Biochemist: The target is bacterial small ribosomal subunit protein uS8: MTDPIADMLTRIRNANVVYRETVDVPASRMKRAIAQILKEEGFIRDYELVEDGKQGIIRLHLKYGPNRERVISGLKRISRPGLRVYAGYEELPRVLGGLGIAVLSTSKGIMTEKRARQEHIGGEVLCYVW

The starting antibody Fv, with heavy (HC) and light (LC) chains each numbered sequentially, is: VH: EVQLVESGGGLVQPGGSLRLSCAASGFTLKKYYMHWVRQAPGKGLEWVASIIETPGMISYADSVKGRFTISADTSKNTAYLQMNSLRAEDTAVYYCARGPDAVLSTNLALYYWGQGTLVTVSS VL: DIQMTQSPSSLSASVGDRVTITCRASQSNINDVAWYQQKPGKAPKLLIYSVTTLYSGVPSRFSGSRSGTDFTLTISSLQPEDFATYYCQQGRIVTLRLTFGQGTKVEIK

Folding the sequences together gives this model.
């Protein structure tokens, strides 16, 4: 596994395209923080931690509208191992004019660009979700 | 075969407007970063504007911001550059260019270029 | 805004020469650099992207490298078809902004 965050995003994308109710990803602290942000921002219904005798599994409960509209329209990995992408406070991206989110790793934790803007802080841009 | 064909260039007076079109074929425009780059006669390349429709990001060079508008129409597989309040210094060949698949790559290199369309802003 | 200072502005060289062109980025966070070749009356064409990656169909005599904020295009053995103008270009994915260097004209000696 060379990019665990890209793996998580790919699993979510694949499940979303075929309208699965859940998707499982191998657990980690960073993936858990991303799942929490997705829940708080309304992109997923919920997530739970499932013991598997190893590192554990994050089970994400995907969200769809009443007309089978996908709540997550897309996901894009930005910073990758081997080519990290950082944005200072002045360069914080806006996704879909603010209707989507950018997820950052900062010195104060994993957060959205909206919260990073409030905190006047930059960081590594992990992914976009919209 | 990927093709980009610019049109809409011509002679216009200062203060006038033109709309450039970039007709794309061989790919779905929605999936790619699209760019306008211009080159004044005898001068170097100057980036003008960029768009990616999903996740919906647009950017402009400072020299054109507020006067030019980049857009895309996915039903026509065409990108546009609306140029208003034109000045003599806007005289250039305008190229449309396409980057890589926006999901698979984060580089902003310009993989494919059109042949350009000439805009002359003169009294 | 980010500047790419390209040098030299022109050079004269003979077939078989090793040619080196340099672009200096105004900021250290520039990691996405491409190089283009342009002949008179033609659109530019991509040579190298992501600093070192050779674009499909481009001869292996072209290479890209980096030292700090200095990015370099090298032509190991100049060929008659390589007399052209060369441009570097940076891109910042988070702002979707691009900047070109001023260009380097490579002429026959």
């Amino acid at each position: 596994m060379t990019d665990p965050i890209a793996d998580m995003l790919t699993r979510i994308r694949n499940a979303n395209v075929v309208y699965r109710e859940t998707v499982d990803v191998p657990a980690s602290r960073m993936k858990r923080a991303i799942a929490q942000i997705l829940k708080e921002e309304g992109f997923i219904r919920d997530y739970e931690l499932v013991e598997d005798g190893k590192q554990g599994i994050i089970r994400l409960h995907l969200k769809y509208g009443p007309n089978r509209e996908r709540v997550i329209s897309g996901l894009k990995r930005i910073s990758r191992p081997g080519l990290r992408v950082y944005a200072g406070y002045e360069e914080l991206p806006r996704v879909l004019g603010g209707l989507g989110i950018a997820v950052l790793s900062t010195s104060k934790g994993i957060m959205t660009e909206k919260r990073a803007r409030q905190e006047h802080i930059g960081g590594e841009v992990l992914c976009y979700v919209w | 075969e990927v093709q980009l064909v610019e049109s809409g260039g011509g002679l216009v007076q200062p203060g006038g407007s033109l709309r450039l079109s970039c007709a794309a074929s061989g790919f779905t425009l929605k999936k790619y970063y699209m760019h306008w780059v211009r080159q004044a006669p005898g001068k170097g390349l100057e980036w003008v504007a960029s768009i990616i429709e999903t996740p919906g990001m647009i950017s402009y060079a400072d020299s054109v911001k507020g006067r030019f508008t980049i857009s895309a129409d996915t039903s026509k597989n065409t990108a546009y550059l609306q140029m208003n309040s034109l000045r003599a210094e806007d005289t250039a060949v305008y190229y449309c260019a396409r980057g890589p698949d926006a999901v698979l790559s984060t580089n902003l290199a310009l993989y494919y270029w059109g042949q350009g369309t000439l805009v002359t802003v003169s009294s | 805004d980010i500047q790419m200072t390209q040098s030299p502005s022109s050079l004269s060289a003979s077939v078989g020469d090793r040619v080196t062109i340099t672009c200096r980025a105004s900021q250290s966070n520039i990691n996405d650099v491409a190089w283009y070749q342009q002949k008179p009356g033609k659109a530019p064409k991509l040579l190298i992207y992501s600093v070192t990656t050779l674009y499909s169909g481009v001869p292996s005599r072209f290479s890209g490298s980096r030292s700090g904020t200095d990015f370099t295009l090298t032509i190991s053995s100049l060929q008659p078809e390589d007399f052209a103008t060369y441009y570097c270009q940076q891109g910042r994915i988070v702002t979707l902004r691009l900047t070109f260097g001023q260009g380097t004209k490579v002429e026959i000696k």

Structural biologist: Every structure and every effect on binding here is a computed prediction, not a measurement.

Biochemist: Does HC Y33→R damage binding?

Structural biologist: It does; predicted binding suffers. Tyrosine grazes target K76, whereas arginine makes no lasting contact, perhaps because the positive charges repel. HC V103 gains a backbone hydrogen bond to that lysine, but the starting design remains the current lead.

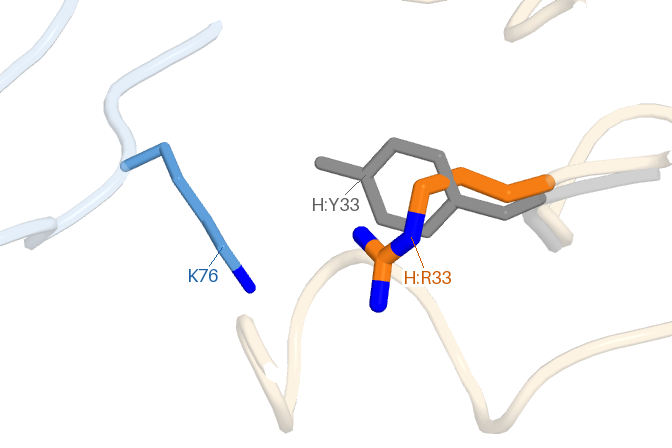
HC Y33→R beside target K76, with the old side chain gray, the new orange and the target blue. These views use one predicted model apiece and draw its polar contacts as dashes; some don't hold up in repeat predictions, and the text doesn't count them.

Biochemist: What happens to affinity with HC Y33→L plus LC T95→P?

Structural biologist: Predicted affinity falls sharply. LC T95 originally rests against target E91, and the variant has no reliable placement. Proline may distort the loop, though either substitution could be responsible.

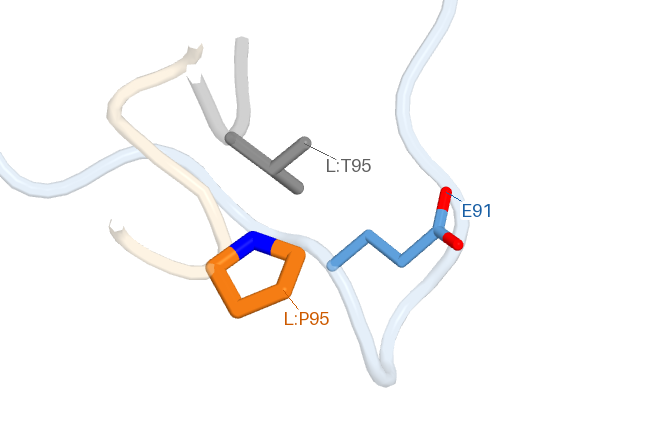
LC T95→P beside target E91.

Biochemist: Do HC S105→W and LC R92→N impair binding?

Structural biologist: Yes, severely, in the prediction, and no convincing complex forms. In the current lead, HC S105 makes a backbone hydrogen bond to target K76, while LC R92 bonds to target Y86's backbone and salt-bridges target E91. Asparagine lacks arginine's reach and charge, and tryptophan may crowd its loop.

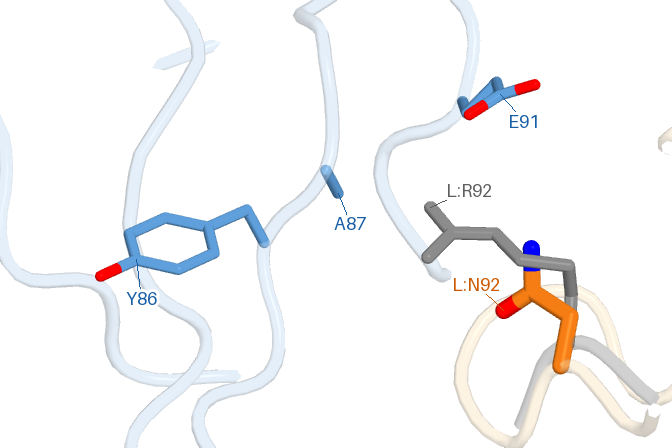
LC R92→N with target Y86, A87 and E91.

Biochemist: Which way does HC Y33→Q shift affinity?

Structural biologist: Neither way; expected affinity is about the same, so the current lead stays. The faint contact with target K76 disappears, and HC V103 settles against target W130. The tyrosine ring seems dispensable.

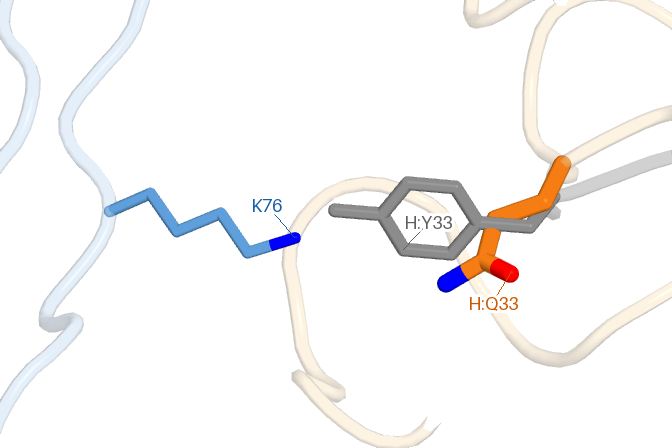
HC Y33→Q beside target K76.

Biochemist: Would LC I93→R be a step backward?

Structural biologist: Yes, modelled binding worsens greatly. Isoleucine lies against target V85, and with arginine the binder cannot be placed reliably. A long, charged side chain probably suits that hydrophobic contact poorly.

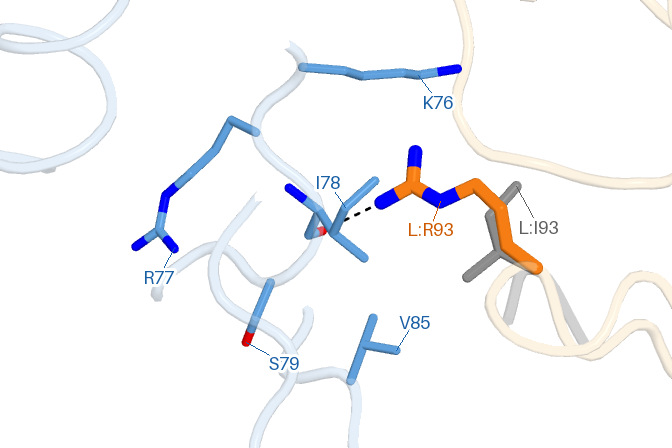
LC I93→R with target K76, R77, I78, S79 and V85.

Biochemist: How would you characterise HC V103→D?

Structural biologist: Predicted binding is essentially unchanged, and valine stays. It skims target K76 and R80, while aspartate skims only K76, forming no salt bridge despite the opposite charges.

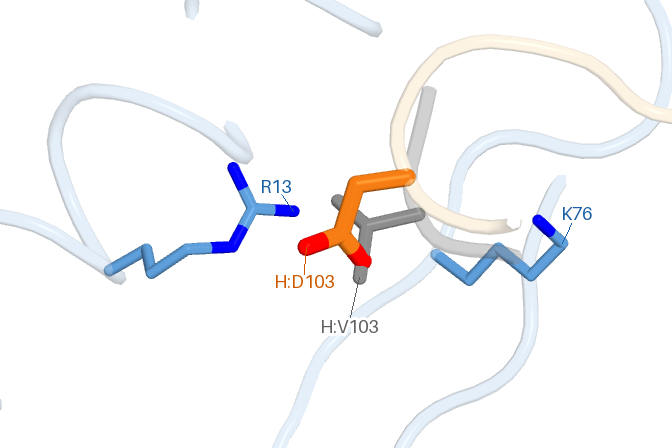
HC V103→D with target R13 and K76.

Biochemist: Does HC T54→M damage binding?

Structural biologist: It doesn't; predicted binding improves, making this the current lead. Both residues contact target W130, but the longer, flexible methionine may fit its aromatic ring better. The gain comes despite HC P55 losing contact with target V95.

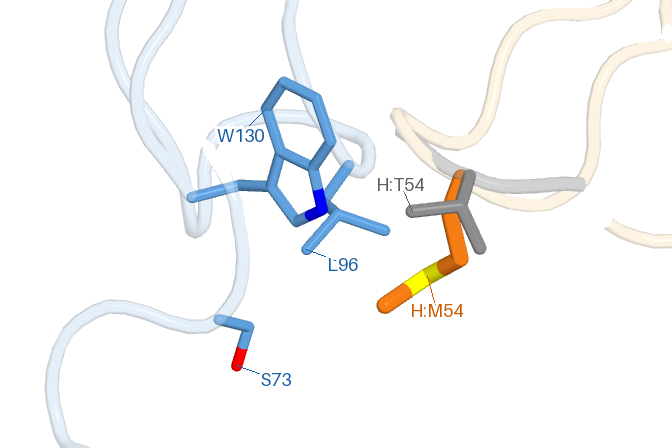
HC T54→M with target S73, L96 and W130.

Biochemist: What happens when HC V103→I and LC T95→V are introduced?

Structural biologist: Computed affinity falls. Isoleucine presses more closely on target W130, LC V95 still meets target E91, and HC P55 regains target V95, so the contacts don't explain the drop. Losing threonine's hydroxyl beside a charged residue is one possibility.

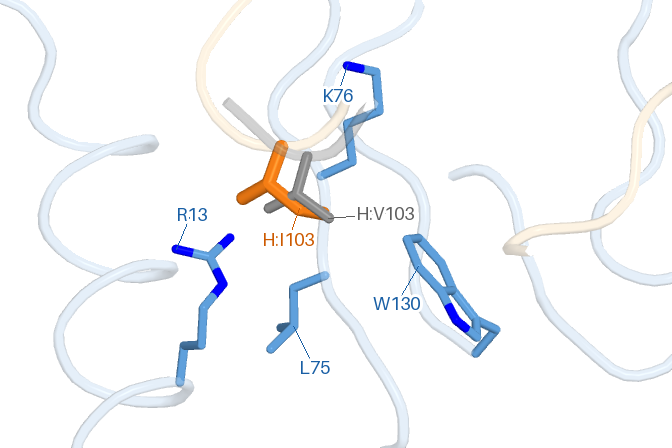
HC V103→I with target R13, L75, K76 and W130.

Biochemist: Does HC G56→A with LC R92→S impair binding?

Structural biologist: Yes, binding is predicted to weaken. Serine loses arginine's bonds to target Y86 and E91, while alanine only brushes target L96. Despite some new contacts, the hydrogen bonds from HC P55 to target L96 and HC S105 to target K76 also go, suggesting a wider rearrangement.

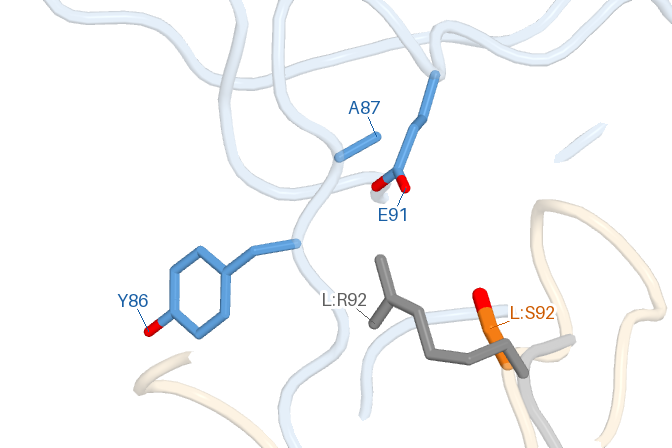
LC R92→S with target Y86, A87 and E91.

Biochemist: In which direction do HC M54→H and HC A102→Y move affinity?

Structural biologist: Downward, by prediction. Tyrosine keeps the backbone hydrogen bond to target K76 and adds packing against target K76 and W130, but histidine hardly reaches that tryptophan. Losing methionine's contact may outweigh the additions.

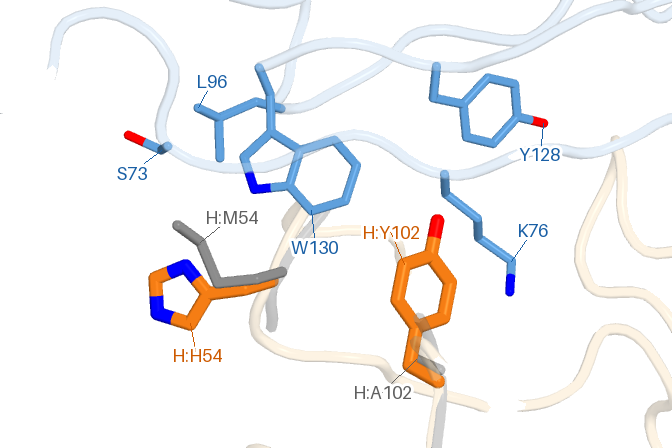
HC A102→Y and HC M54→H with target S73, K76, L96, Y128 and W130.

Biochemist: Would HC P55→I with LC N31→D set the binder back?

Structural biologist: No, it is a predicted step forward and becomes the current lead. Isoleucine preserves proline's backbone hydrogen bond with target L96 and its contacts with target Y128 and W130. Those two rings also gain HC M57 and HC V103, respectively, while LC residue 31 shifts from target L83 to V85. Fuller hydrophobic coverage may help, though neither substitution is tested alone.

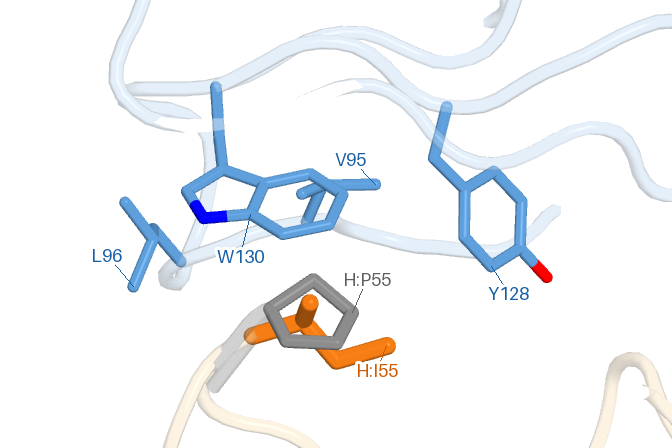
HC P55→I with target V95, L96, Y128 and W130.

Biochemist: What is the outcome of HC M57→E plus HC V103→P?

Structural biologist: Weaker predicted binding. Methionine sits against target Y128, which glutamate only grazes, plausibly because a charge covers the ring poorly. Proline retains contact with target W130 but could also strain its loop.

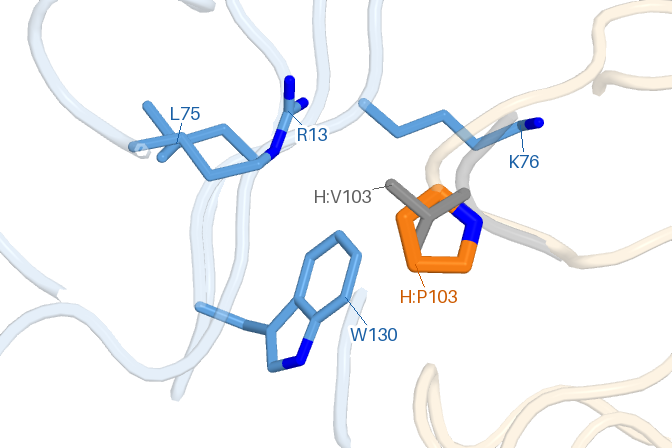
HC V103→P with target R13, L75, K76 and W130.

Biochemist: Do HC M54→Q and HC T106→W harm binding?

Structural biologist: They don't; modelled binding is stable, and the current lead stays. Glutamine keeps contact with target W130 and adds a backbone hydrogen bond to it. Threonine skims target K76, R77 and I78, whereas tryptophan leans on target R80. The extra contacts bring no clear net benefit.

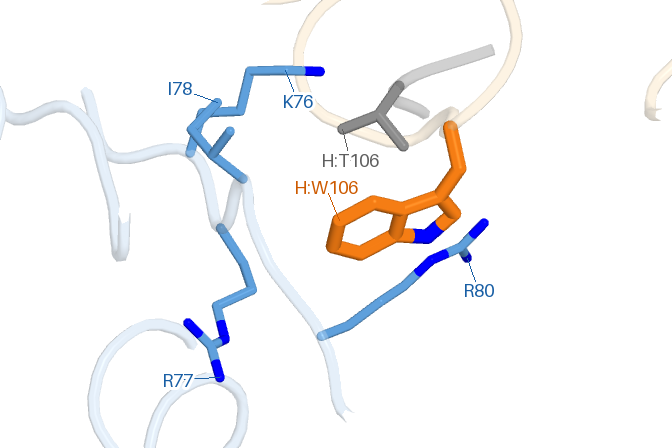
HC T106→W with target K76, R77, I78 and R80.

Biochemist: What happens to affinity with HC P100→G and LC Y55→Q?

Structural biologist: Predicted affinity rises, and this variant becomes the current lead. Neither position consistently touches the target before or after, so contacts don't explain it. Glycine might let the third HC loop settle more comfortably, but either substitution could contribute.

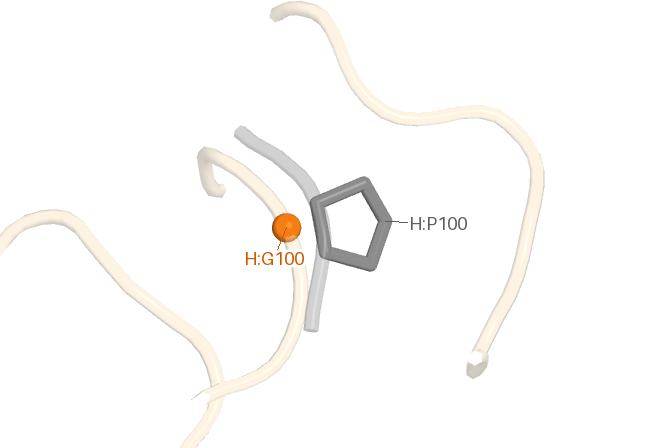
HC P100→G, with no target residue near enough to draw.

Biochemist: Do HC I55→R and HC V103→A impair binding?

Structural biologist: Yes, predicted binding is greatly impaired, with no trustworthy bound arrangement. Both original residues cover target W130, and isoleucine also meets target Y128. Adding charge while shrinking the valine probably undermines that hydrophobic cluster.

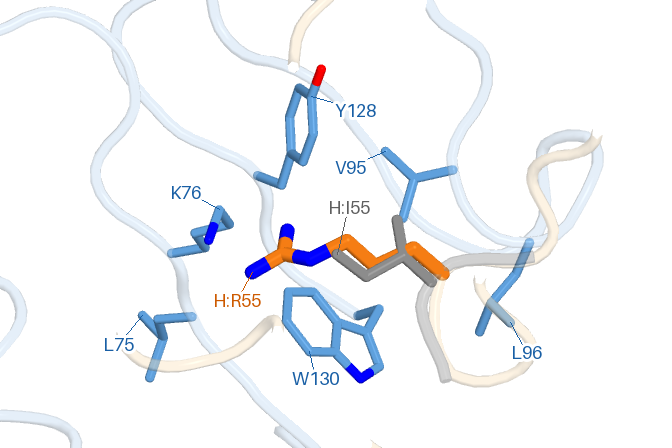
HC I55→R, overlaid on the earlier design's pose, with target V95, L96, Y128 and W130.

Biochemist: Which way does affinity go with HC I55→T and HC A102→L?

Structural biologist: Steeply downward, in the prediction. Threonine retains target L96 and W130 but trades target Y128 for V95. Leucine keeps the bond to target K76 and packs against it and W130, while HC V103 loses that tryptophan. Added polarity, crowding or both may be responsible.

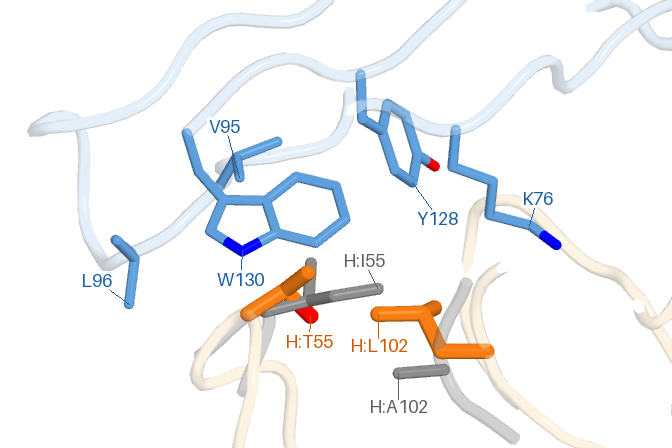
HC I55→T and HC A102→L with target K76, V95, L96, Y128 and W130.

Biochemist: Would HC Y33→D with LC R92→E be a step backward?

Structural biologist: Yes, expected binding is far worse. Aspartate loses the slight contact with target K76, and glutamate loses the bonds to target Y86 and E91. Replacing a salt bridge with like charges is a plausible cause, though it isn't isolated.

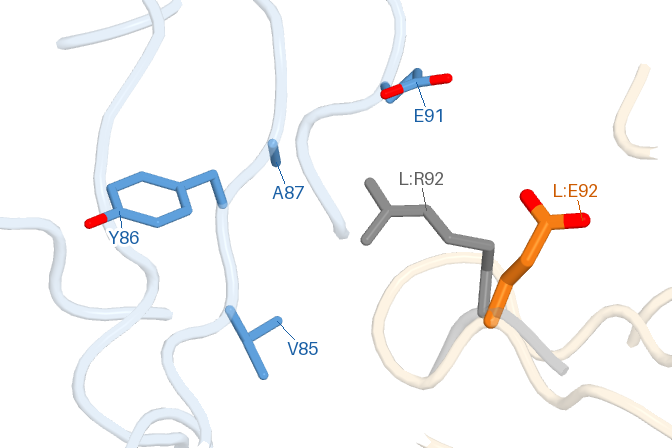
LC R92→E with target V85, Y86, A87 and E91.

Biochemist: Which design is best overall?

Structural biologist: The one carrying HC T54→M, P55→I and P100→G with LC N31→D and Y55→Q. It is predicted to bind far better than the start, with a confidently modelled interface.

Its sequence is: VH: EVQLVESGGGLVQPGGSLRLSCAASGFTLKKYYMHWVRQAPGKGLEWVASIIEMIGMISYADSVKGRFTISADTSKNTAYLQMNSLRAEDTAVYYCARGGDAVLSTNLALYYWGQGTLVTVSS VL: DIQMTQSPSSLSASVGDRVTITCRASQSNIDDVAWYQQKPGKAPKLLIYSVTTLQSGVPSRFSGSRSGTDFTLTISSLQPEDFATYYCQQGRIVTLRLTFGQGTKVEIK

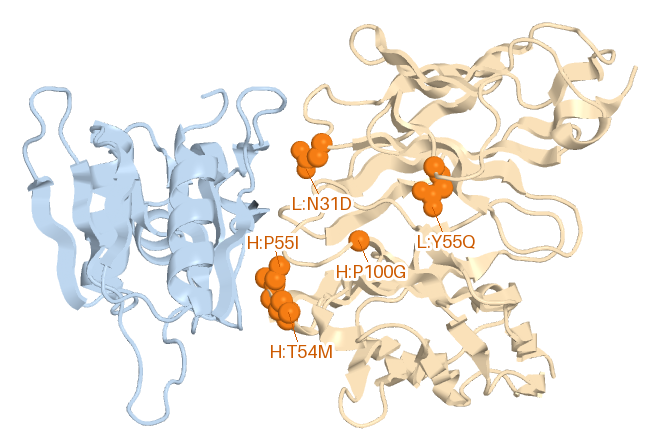
The final complex, with the target pale blue, the binder pale orange and the substituted side chains as orange spheres.

Biochemist: What does this target want from a binder?

Structural biologist: The predictions favor hydrophobic coverage of target W130 and Y128, supplied by HC M54, I55, M57 and V103. HC position 54 seems to suit a long, flexible side chain, while HC position 103 tolerates aspartate, at least in the starting design. Backbone hydrogen bonds link HC I55 to target L96, and HC A102 and S105 to target K76.

On the LC, they favor arginine at 92 to reach target Y86 and E91, supported by LC D31, V94 and T95 against target V85, V125 and E91, respectively.

They argue against arginine at HC 33 or LC 93. With less certainty, because the substitutions come in pairs, they also discourage replacing LC R92 or T95, putting polar or charged residues at HC 55 or 57, and adding bulk at HC 102 or 105.